The target was a SnoaL-like domain-containing protein from Pleosporales.

Target sequence: MQTFNAFIRSYSTLRPHALTTHATRDFTLSSLPADLGLPPLPIRAFRDNMEAMFDVFSSFQVTPQDDGYGGPAVHFSRDTDTVVAHCRMGGKINEQGDKGRALEASGITEWWTEAVLFVKMSKDGRRIEGVREFMHSKKVEELQMKLETALGE

Starting minibinder sequence: SIRRKLKEIIENPTSAEETIEKLEEILKEAEERGNEFAAVVISSLLEKVKEIQENNPPPEALEEVKELFKKKGSYMGFLFQLSDSAEERRRQ

The predicted pose of the binder on its target:
Amino acid sequence: MQTFNAFIRSYSTLRPHALTTHATRDFTLSSLPADLGLPPLPIRAFRDNMEAMFDVFSSFQVTPQDDGYGGPAVHFSRDTDTVVAHCRMGGKINEQGDKGRALEASGITEWWTEAVLFVKMSKDGRRIEGVREFMHSKKVEELQMKLETALGE
Amino acid sequence: SIRRKLKEIIENPTSAEETIEKLEEILKEAEERGNEFAAVVISSLLEKVKEIQENNPPPEALEEVKELFKKKGSYMGFLFQLSDSAEERRRQ
């Protein structure tokens, strides 16, 4: 859990290398639902994608939600060495960037979504072997549409 | 930009063969720029279009390419917009 908590906190650094501090060499990120058709991203592709994502935001947080029973929606499966977490994620739009200014001109100053993260841990729990991220597709599509409209694309 | 070139291909495919040629050009550009995200995604897409071409005669191949692009268009567009931003910052 310490490594998992460090991983989700690292999103707030807005630094892709911080996200991969605990990653194994074989780390991959996979995007769900699977019909999105994205290939698994090796560690450098993941960092490139996250750098682009972080450019849109001036702050970004990943926060485990309540499980509805008085505890966090964070669950570890020892049989699969996997942490499953229902998270809220997002933050404030970076009004200093071209894309952020366009979004702000459209009235969008922050963006939030929900996701379920499946984080595959190493046997000793000190490294992260991969992440499968199930995104709220409608929220992502809504942001994309607003960005396309704001940029005239 | 890599995003604009890819969007044009996705929205207006004319044949599987032409799509492969254009994707190969864009892949080379992504690799030259060190855009690993774009390289991985374009390589995956290129392999899928090549498989369609190998398994289908030309009229059916084009229809399968159109179907492939319909499923991936909206989310793919968002991700490539983000990649273009990172690419711009690295070049500055």
């Amino acid at each position: 859990m310490q490594t998992f908590n460090a991983f989700i906190r690292s999103y707030s650094t807005l630094r892709p290398h911080a996200l991969t501090t605990h990653a194994t060499r074989d780390f991959t990120l996979s995007s769900l639902p699977a019909d999105l058709g994205l290939p698994p991203l090796p560690i450098r592709a993941f960092r490139d994608n996250m750098e682009a994502m972080f450019d849109v935001f001036s702050s970004f947080q990943v926060t485990p939600q309540d499980d509805g029973y008085g505890g966090p929606a964070v669950h570890f499966s020892r049989d699969t060495d996997t942490v499953v977490a229902h998270c809220r994620m997002g933050g404030k739009i970076n009004e200093q960037g071209d894309k952020g200014r366009a979004l702000e001109a459209s009235g969008i100053t922050e963006w939030w979504t929900e996701a379920v993260l499946f984080v595959k841990m190493s046997k000793d729990g000190r490294r992260i072997e991969g992440v499968r991220e199930f995104m709220h597709s409608k929220k992502v599509e809504e942001l994309q549409m607003k960005l396309e409209t704001a940029l005239g694309e | 930009s890599i995003r604009r070139k890819l969007k044009e291909i996705i929205e207006n495919p004319t044949s599987a063969e032409e799509t492969i040629e254009k994707l190969e050009e864009i892949l080379k550009e992504a690799e030259e720029r060190g855009n690993e995200f774009a390289a991985v995604v374009i390589s995956s897409l290129l392999e899928k279009v090549k498989e369609i071409q190998e398994n289908n005669p030309p009229p059916e191949a084009l229809e399968e390419v159109k179907e492939l692009f319909k499923k991936k268009g909206s989310y793919m567009g968002f991700l490539f917009q983000l990649s273009d931003s990172a690419e711009e910052r690295r070049r500055q």

All structures and binding effects described here are model predictions, and none was measured experimentally.

## Step 1: K7->N, E36->L and Y75->M

Incorporating K7->N, E36->L and Y75->M into the starting binder, the first template, was predicted to reduce affinity sharply. In helix 4, Y75 had rested against target L36, L38 and V140, whereas methionine only grazed target L36 and Q144. In helix 3, the new leucine kept the glutamate's contacts with target R44, A45 and D48. Position 7, in helix 1, lost a marginal contact with target E153, and binder V40 left target A45. Poorer nonpolar packing at position 75 was a plausible cause, although it was not isolated.

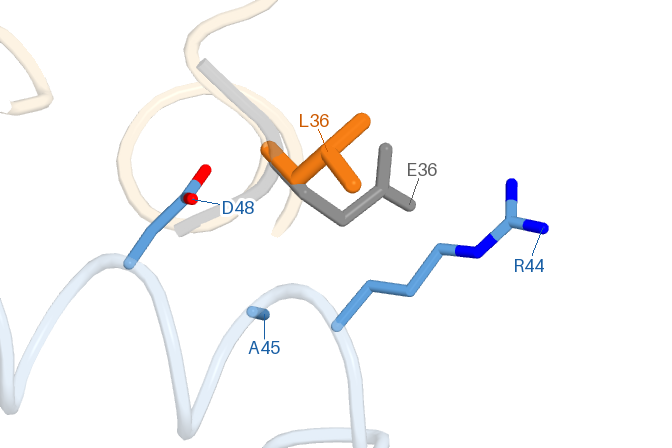
E36->L beside target R44, A45 and D48, with the old side chain in gray, the new one in orange and target residues in blue. Throughout, dashed lines are the polar contacts of just the one model drawn; some don't hold up in repeat predictions, and the text doesn't count them.

## Step 2: R89->H

Compared with the template, the binder carrying R89->H showed a loss of predicted affinity. In helix 4, R89 had lain against target D55 and formed a salt bridge with it, while histidine hardly reached that residue. Histidine is shorter and mostly uncharged at neutral pH, so this acidic site probably needed the reach and charge of arginine.

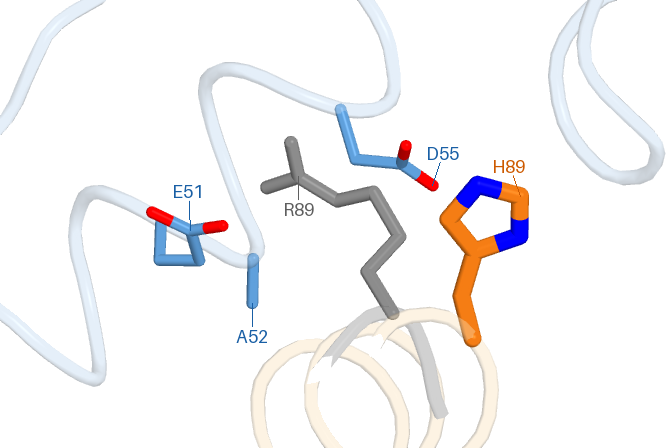
R89->H beside target E51, A52 and D55.

## Step 3: F78->L

F78->L was likely a setback for modelled binding. The helix 4 phenylalanine had covered target V140, L143 and Q144, and leucine retained V140 and Q144 but missed L143. Elsewhere, binder S85 gained packing with target K99 and binder F37 lost it with target A45. The smaller side chain appeared to fill this largely nonpolar patch less completely.

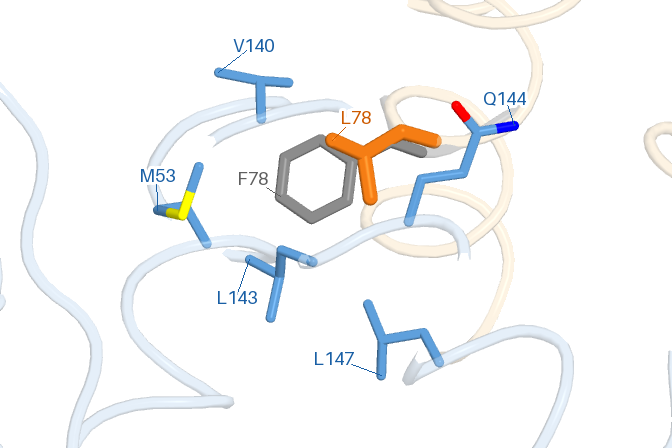
F78->L with target M53, V140, L143, Q144 and L147.

## Step 4: K7->Y, M76->L and F78->L

With K7->Y, M76->L and F78->L together, predicted binding worsened greatly. Both helix 4 positions changed partners. L78 met target L38 instead of V140, L143 and Q144, and position 76 went from brushing target L38 to lying against target M145. Y7 made no lasting contact. The exchange suggested that helix 4 sat differently on the target. F78->L had been unfavorable alone, but the additional loss could not be assigned to a single replacement.

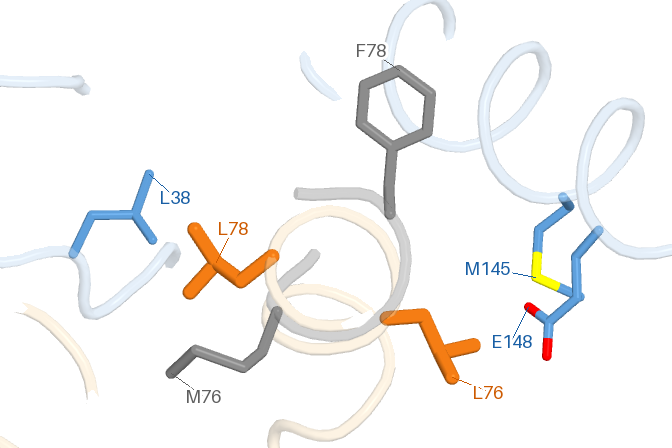
F78->L and M76->L with target L38, M145 and E148, the old binder superimposed on the new pose.

## Step 5: K71->F, K72->E and R90->I

For predicted binding, the helix 4 combination of K71->F, K72->E and R90->I was detrimental. E72 stayed against target G37 but lost the lysine's hydrogen bond to its backbone, which a carboxylate cannot donate. I90 gave up the salt bridge to target D48, and F71, like the lysine, only skimmed target D35. Binder E88 also came close to the like-charged target D98. Each replacement removed a positive charge near an acidic surface, which may have contributed to the loss.

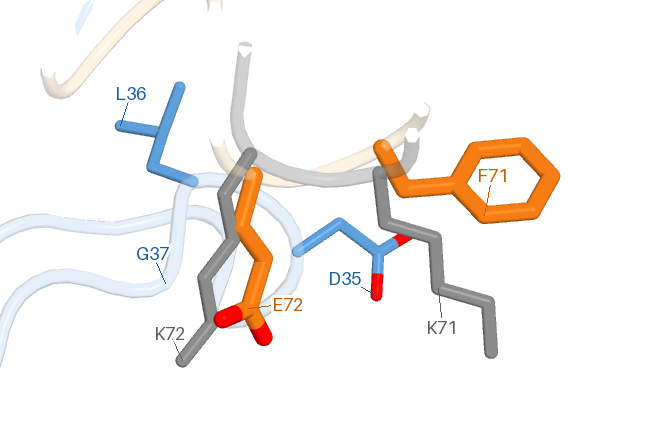
K72->E and K71->F beside target D35, L36 and G37.

## Step 6: A86->V

Incorporating A86->V left predicted affinity about the same. Valine occupied the same helix 4 site as alanine, against target E51 and A52. Binder Q81 gained contact with target L151, while binder F37 left target A45 and binder K48 lost its hydrogen bond to target G37. The site apparently had room for either small side chain, and the template remained the starting design.

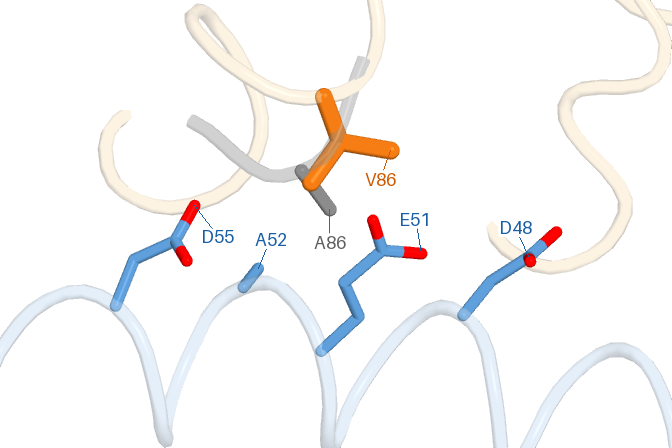
A86->V with target D48, E51, A52 and D55.

## Step 7: K72->Q, Q81->L and A86->V

Relative to the template, the binder carrying K72->Q, Q81->L and A86->V in helix 4 showed a large gain in predicted affinity. Q81 had hydrogen-bonded to target E153 and, through a backbone bond, to target K99. Leucine kept the backbone bond and nestled among target K99, L147, L151 and E153. Q72 gave up the hydrogen bond to target G37 but lay against both G37 and target L36, while V86 stayed on target E51 and A52. Binder K7 gained a salt bridge to target E153, and binder S74 a hydrogen bond to target Q144.

Because A86->V had been neutral alone, the gain probably involved the other replacements. Matching L81 to the target's leucines offered a reasonable explanation, but that change was not tested separately. All three replacements were carried into the new template.

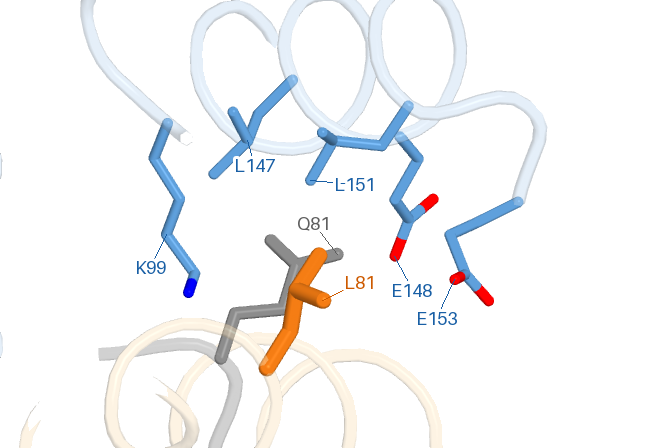
Q81->L with target K99, L147, E148, L151 and E153.

## Step 8: K7->L, K48->A and L82->P

The set of K7->L, K48->A and L82->P was likely a major setback for modelled binding. L7 lost the salt bridge to target E153, and A48, in helix 3, lost the hydrogen bond to the backbone of target G37. In helix 4, P82 touched target A52 where leucine had touched target M53. The binder shifted, and its F37, Q72 and S74 lost interactions with target D48, L36 and Q144, respectively. Proline may have distorted the helix, although its effect could not be separated from removal of the lysines.

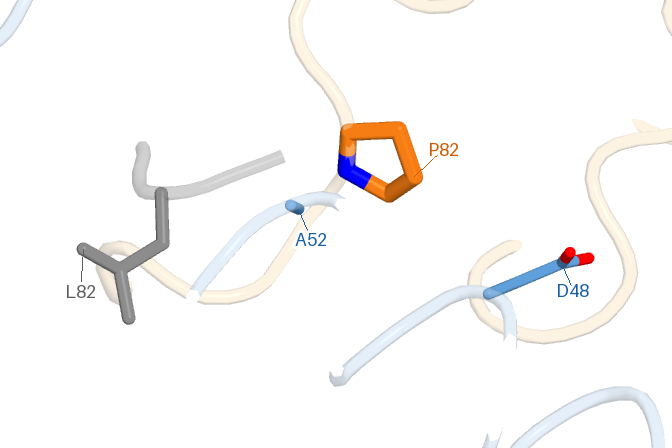
L82->P with target D48 and A52, the old binder superimposed on the new pose.

## Step 9: V40->W, F78->S and S85->H

With V40->W, F78->S and S85->H, computed binding worsened markedly. In helix 3, W40 kept the valine's contacts with target P39, P42 and A45, added target L41 and hydrogen-bonded to the backbone of target P40. In helix 4, however, S78 all but vacated the patch at target V140, L143 and Q144, and H85 lost the serine's hydrogen bond to target K99. Binder K7, E36 and F37 also lost interactions. The result was consistent with a need for bulk at position 78 and left the value of W40 itself unknown.

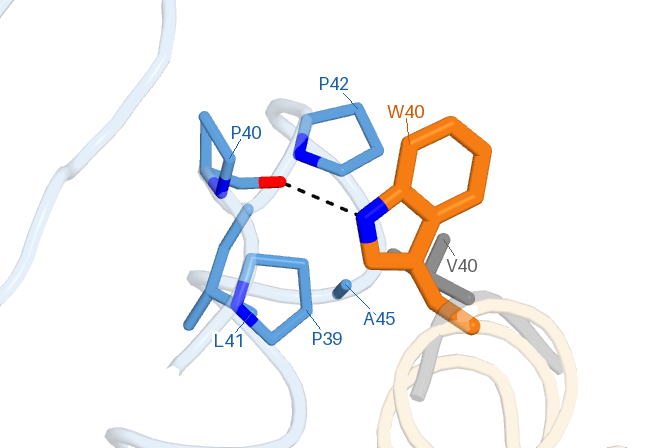
V40->W with target P39, P40, L41, P42 and A45.

## Step 10: S83->T

As far as predicted binding went, S83->T was detrimental. The helix 4 serine had only brushed target A52, and threonine sat more firmly against it, so the contacts did not explain the loss. The branched side chain may have been less suited to the helix.

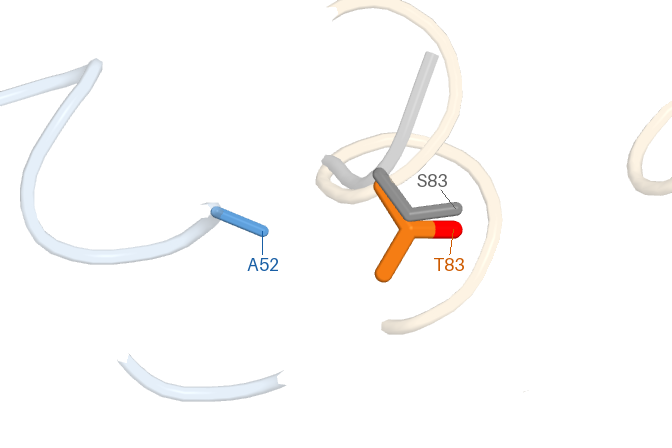
S83->T beside target A52.

## Step 11: Y75->P

Incorporating Y75->P was predicted to reduce affinity. In this template, the tyrosine spanned target L36, L38, M135 and V140, of which proline retained only L36. Binder Q72 left target L36, and binder L81 and S85 lost side-chain interactions with target K99, although binder E36 gained a salt bridge to target R44. Reduced nonpolar coverage and proline's disturbance of helix 4 could both have contributed.

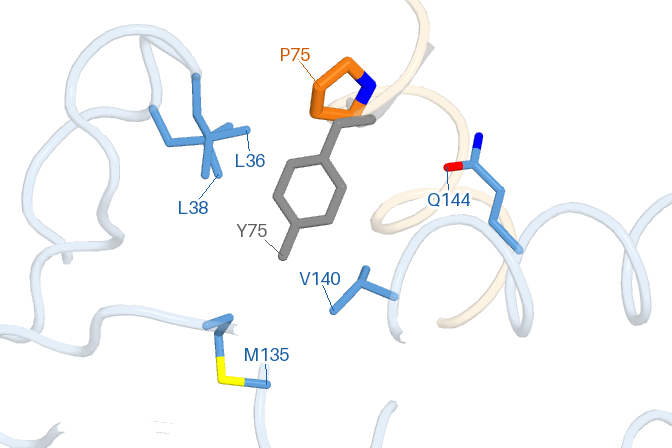
Y75->P with target L36, L38, M135, V140 and Q144.

## Step 12: Y75->I

Compared with the template, the binder carrying Y75->I showed essentially no change in predicted affinity. Isoleucine no longer reached target M135 or V140 but, unlike methionine and proline, held both target L36 and L38. Covering these loop-side leucines thus seemed to matter more than having an aromatic ring. The template kept Y75.

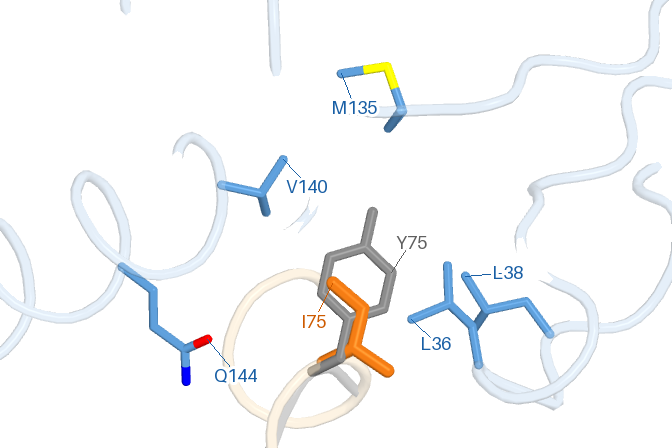
Y75->I with target L36, L38, M135, V140 and Q144.

## Step 13: E36->Q, Y75->Q and L79->F

Together, E36->Q, Y75->Q and L79->F were likely a severe setback for modelled binding. Q36 preserved the contacts with target R44, A45 and D48, and F79, in helix 4, remained against target L38. Polar Q75 retained only target L36. Binder L82 gained contact with target A52, but binder F37, Q72 and S74 lost interactions with target D48, L36 and Q144, respectively. Losing target L38 from position 75 again accompanied a poorer prediction, though the other replacements may have shared responsibility.

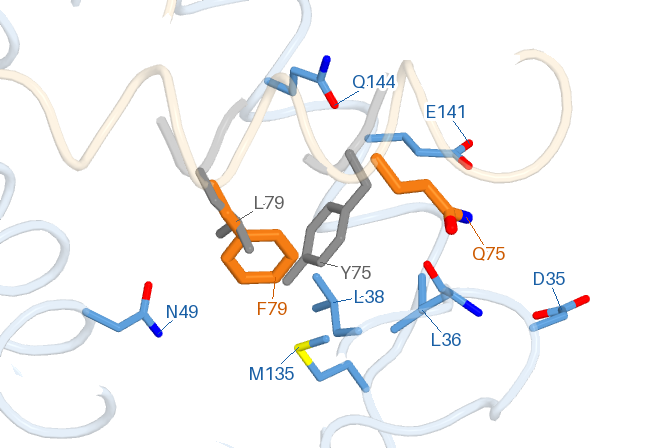
Y75->Q and L79->F with target D35, L36, L38, N49, M135, E141 and Q144.

## Step 14: M76->I

With M76->I, predicted binding improved. The helix 4 methionine had made only glancing contact with target G37 and L38, whereas isoleucine settled against L38 alongside binder Y75 and L79. Its compact, less flexible side chain probably completed this nonpolar cluster. Leucine had appeared here only with other replacements, so the two could not be compared directly. M76->I was added to the template.

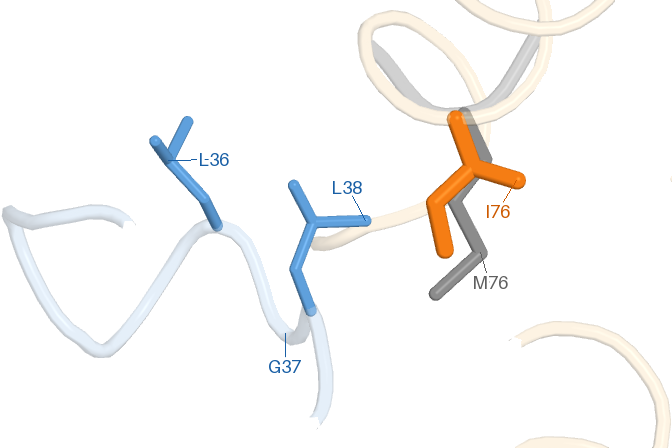
M76->I beside target L36, G37 and L38.

## Step 15: E25->A, K48->Q and Q53->N

In terms of predicted binding, E25->A, K48->Q and Q53->N were jointly detrimental. Binder positions 25 (helix 2) and 53 (helix 3) had no persistent target contact before or after. Q48 only grazed target G37, losing the lysine's hydrogen bond to its backbone, and binder Q72 left target L36. The shorter glutamine may have secured this loop less well, although indirect effects of the other replacements remained possible.

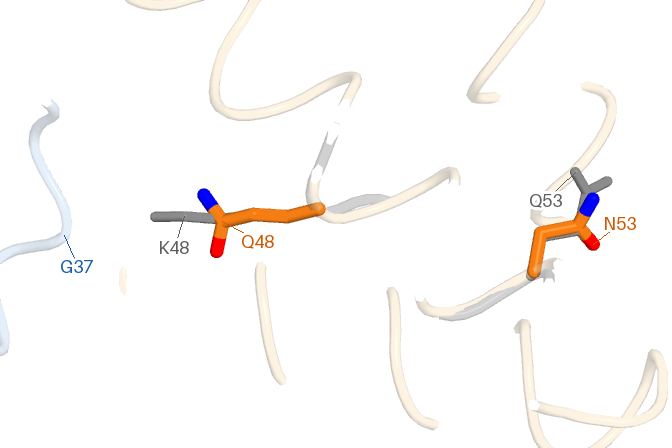
K48->Q and Q53->N, shown with target G37.

## Step 16: F37->Y

Incorporating F37->Y was predicted to reduce affinity greatly. The helix 3 ring stayed against target L41, A45 and N49, but the backbone hydrogen bond to target D48 disappeared. Binder S74 also lost a hydrogen bond to target Q144, while binder L81 gained contact with target E148. The added hydroxyl may have been hard to accommodate, though these changes only partly explained so large a loss.

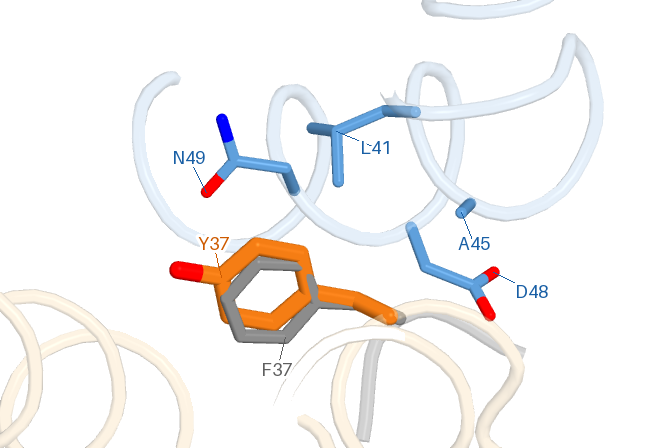
F37->Y with target L41, A45, D48 and N49.

## Final design and target preferences

The best design was the template from step 14, carrying K72->Q, M76->I, Q81->L and A86->V. Its interface was modelled with confidence, and its predicted binding was far better than that of the starting design.

Final sequence: SIRRKLKEIIENPTSAEETIEKLEEILKEAEERGNEFAAVVISSLLEKVKEIQENNPPPEALEEVKELFKKQGSYIGFLFLLSDSVEERRRQ

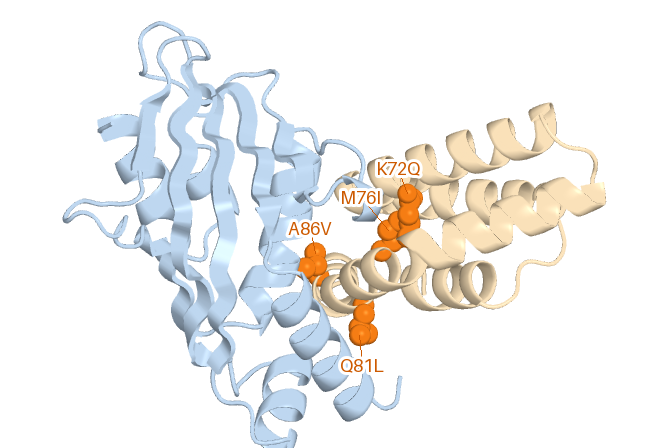
The final complex, with the target in pale blue, the binder in pale orange and side chains that differ from the start as orange spheres.

The predictions favored a closely fitted nonpolar interface on binder helices 3 and 4. They supported phenylalanine at 37 against target L41 and A45, phenylalanine at 78 against target L143 and Q144, tyrosine or isoleucine at 75 across target L36 and L38, and isoleucine at 76 against target L38. Leucine at 81, facing target L147 and L151, was favored as part of a combination with Q72, while position 86 accepted alanine or valine.

Around this core, the predictions favored arginine at 89 for target D55. Evidence from combined replacements also pointed to keeping binder R90 for target D48, K7 for target E153 and K48 for the backbone of target G37. They argued against shrinking F78, adding a hydroxyl to F37, placing threonine at 83, introducing proline into helix 4 or removing the positive charges that met the target's acidic residues.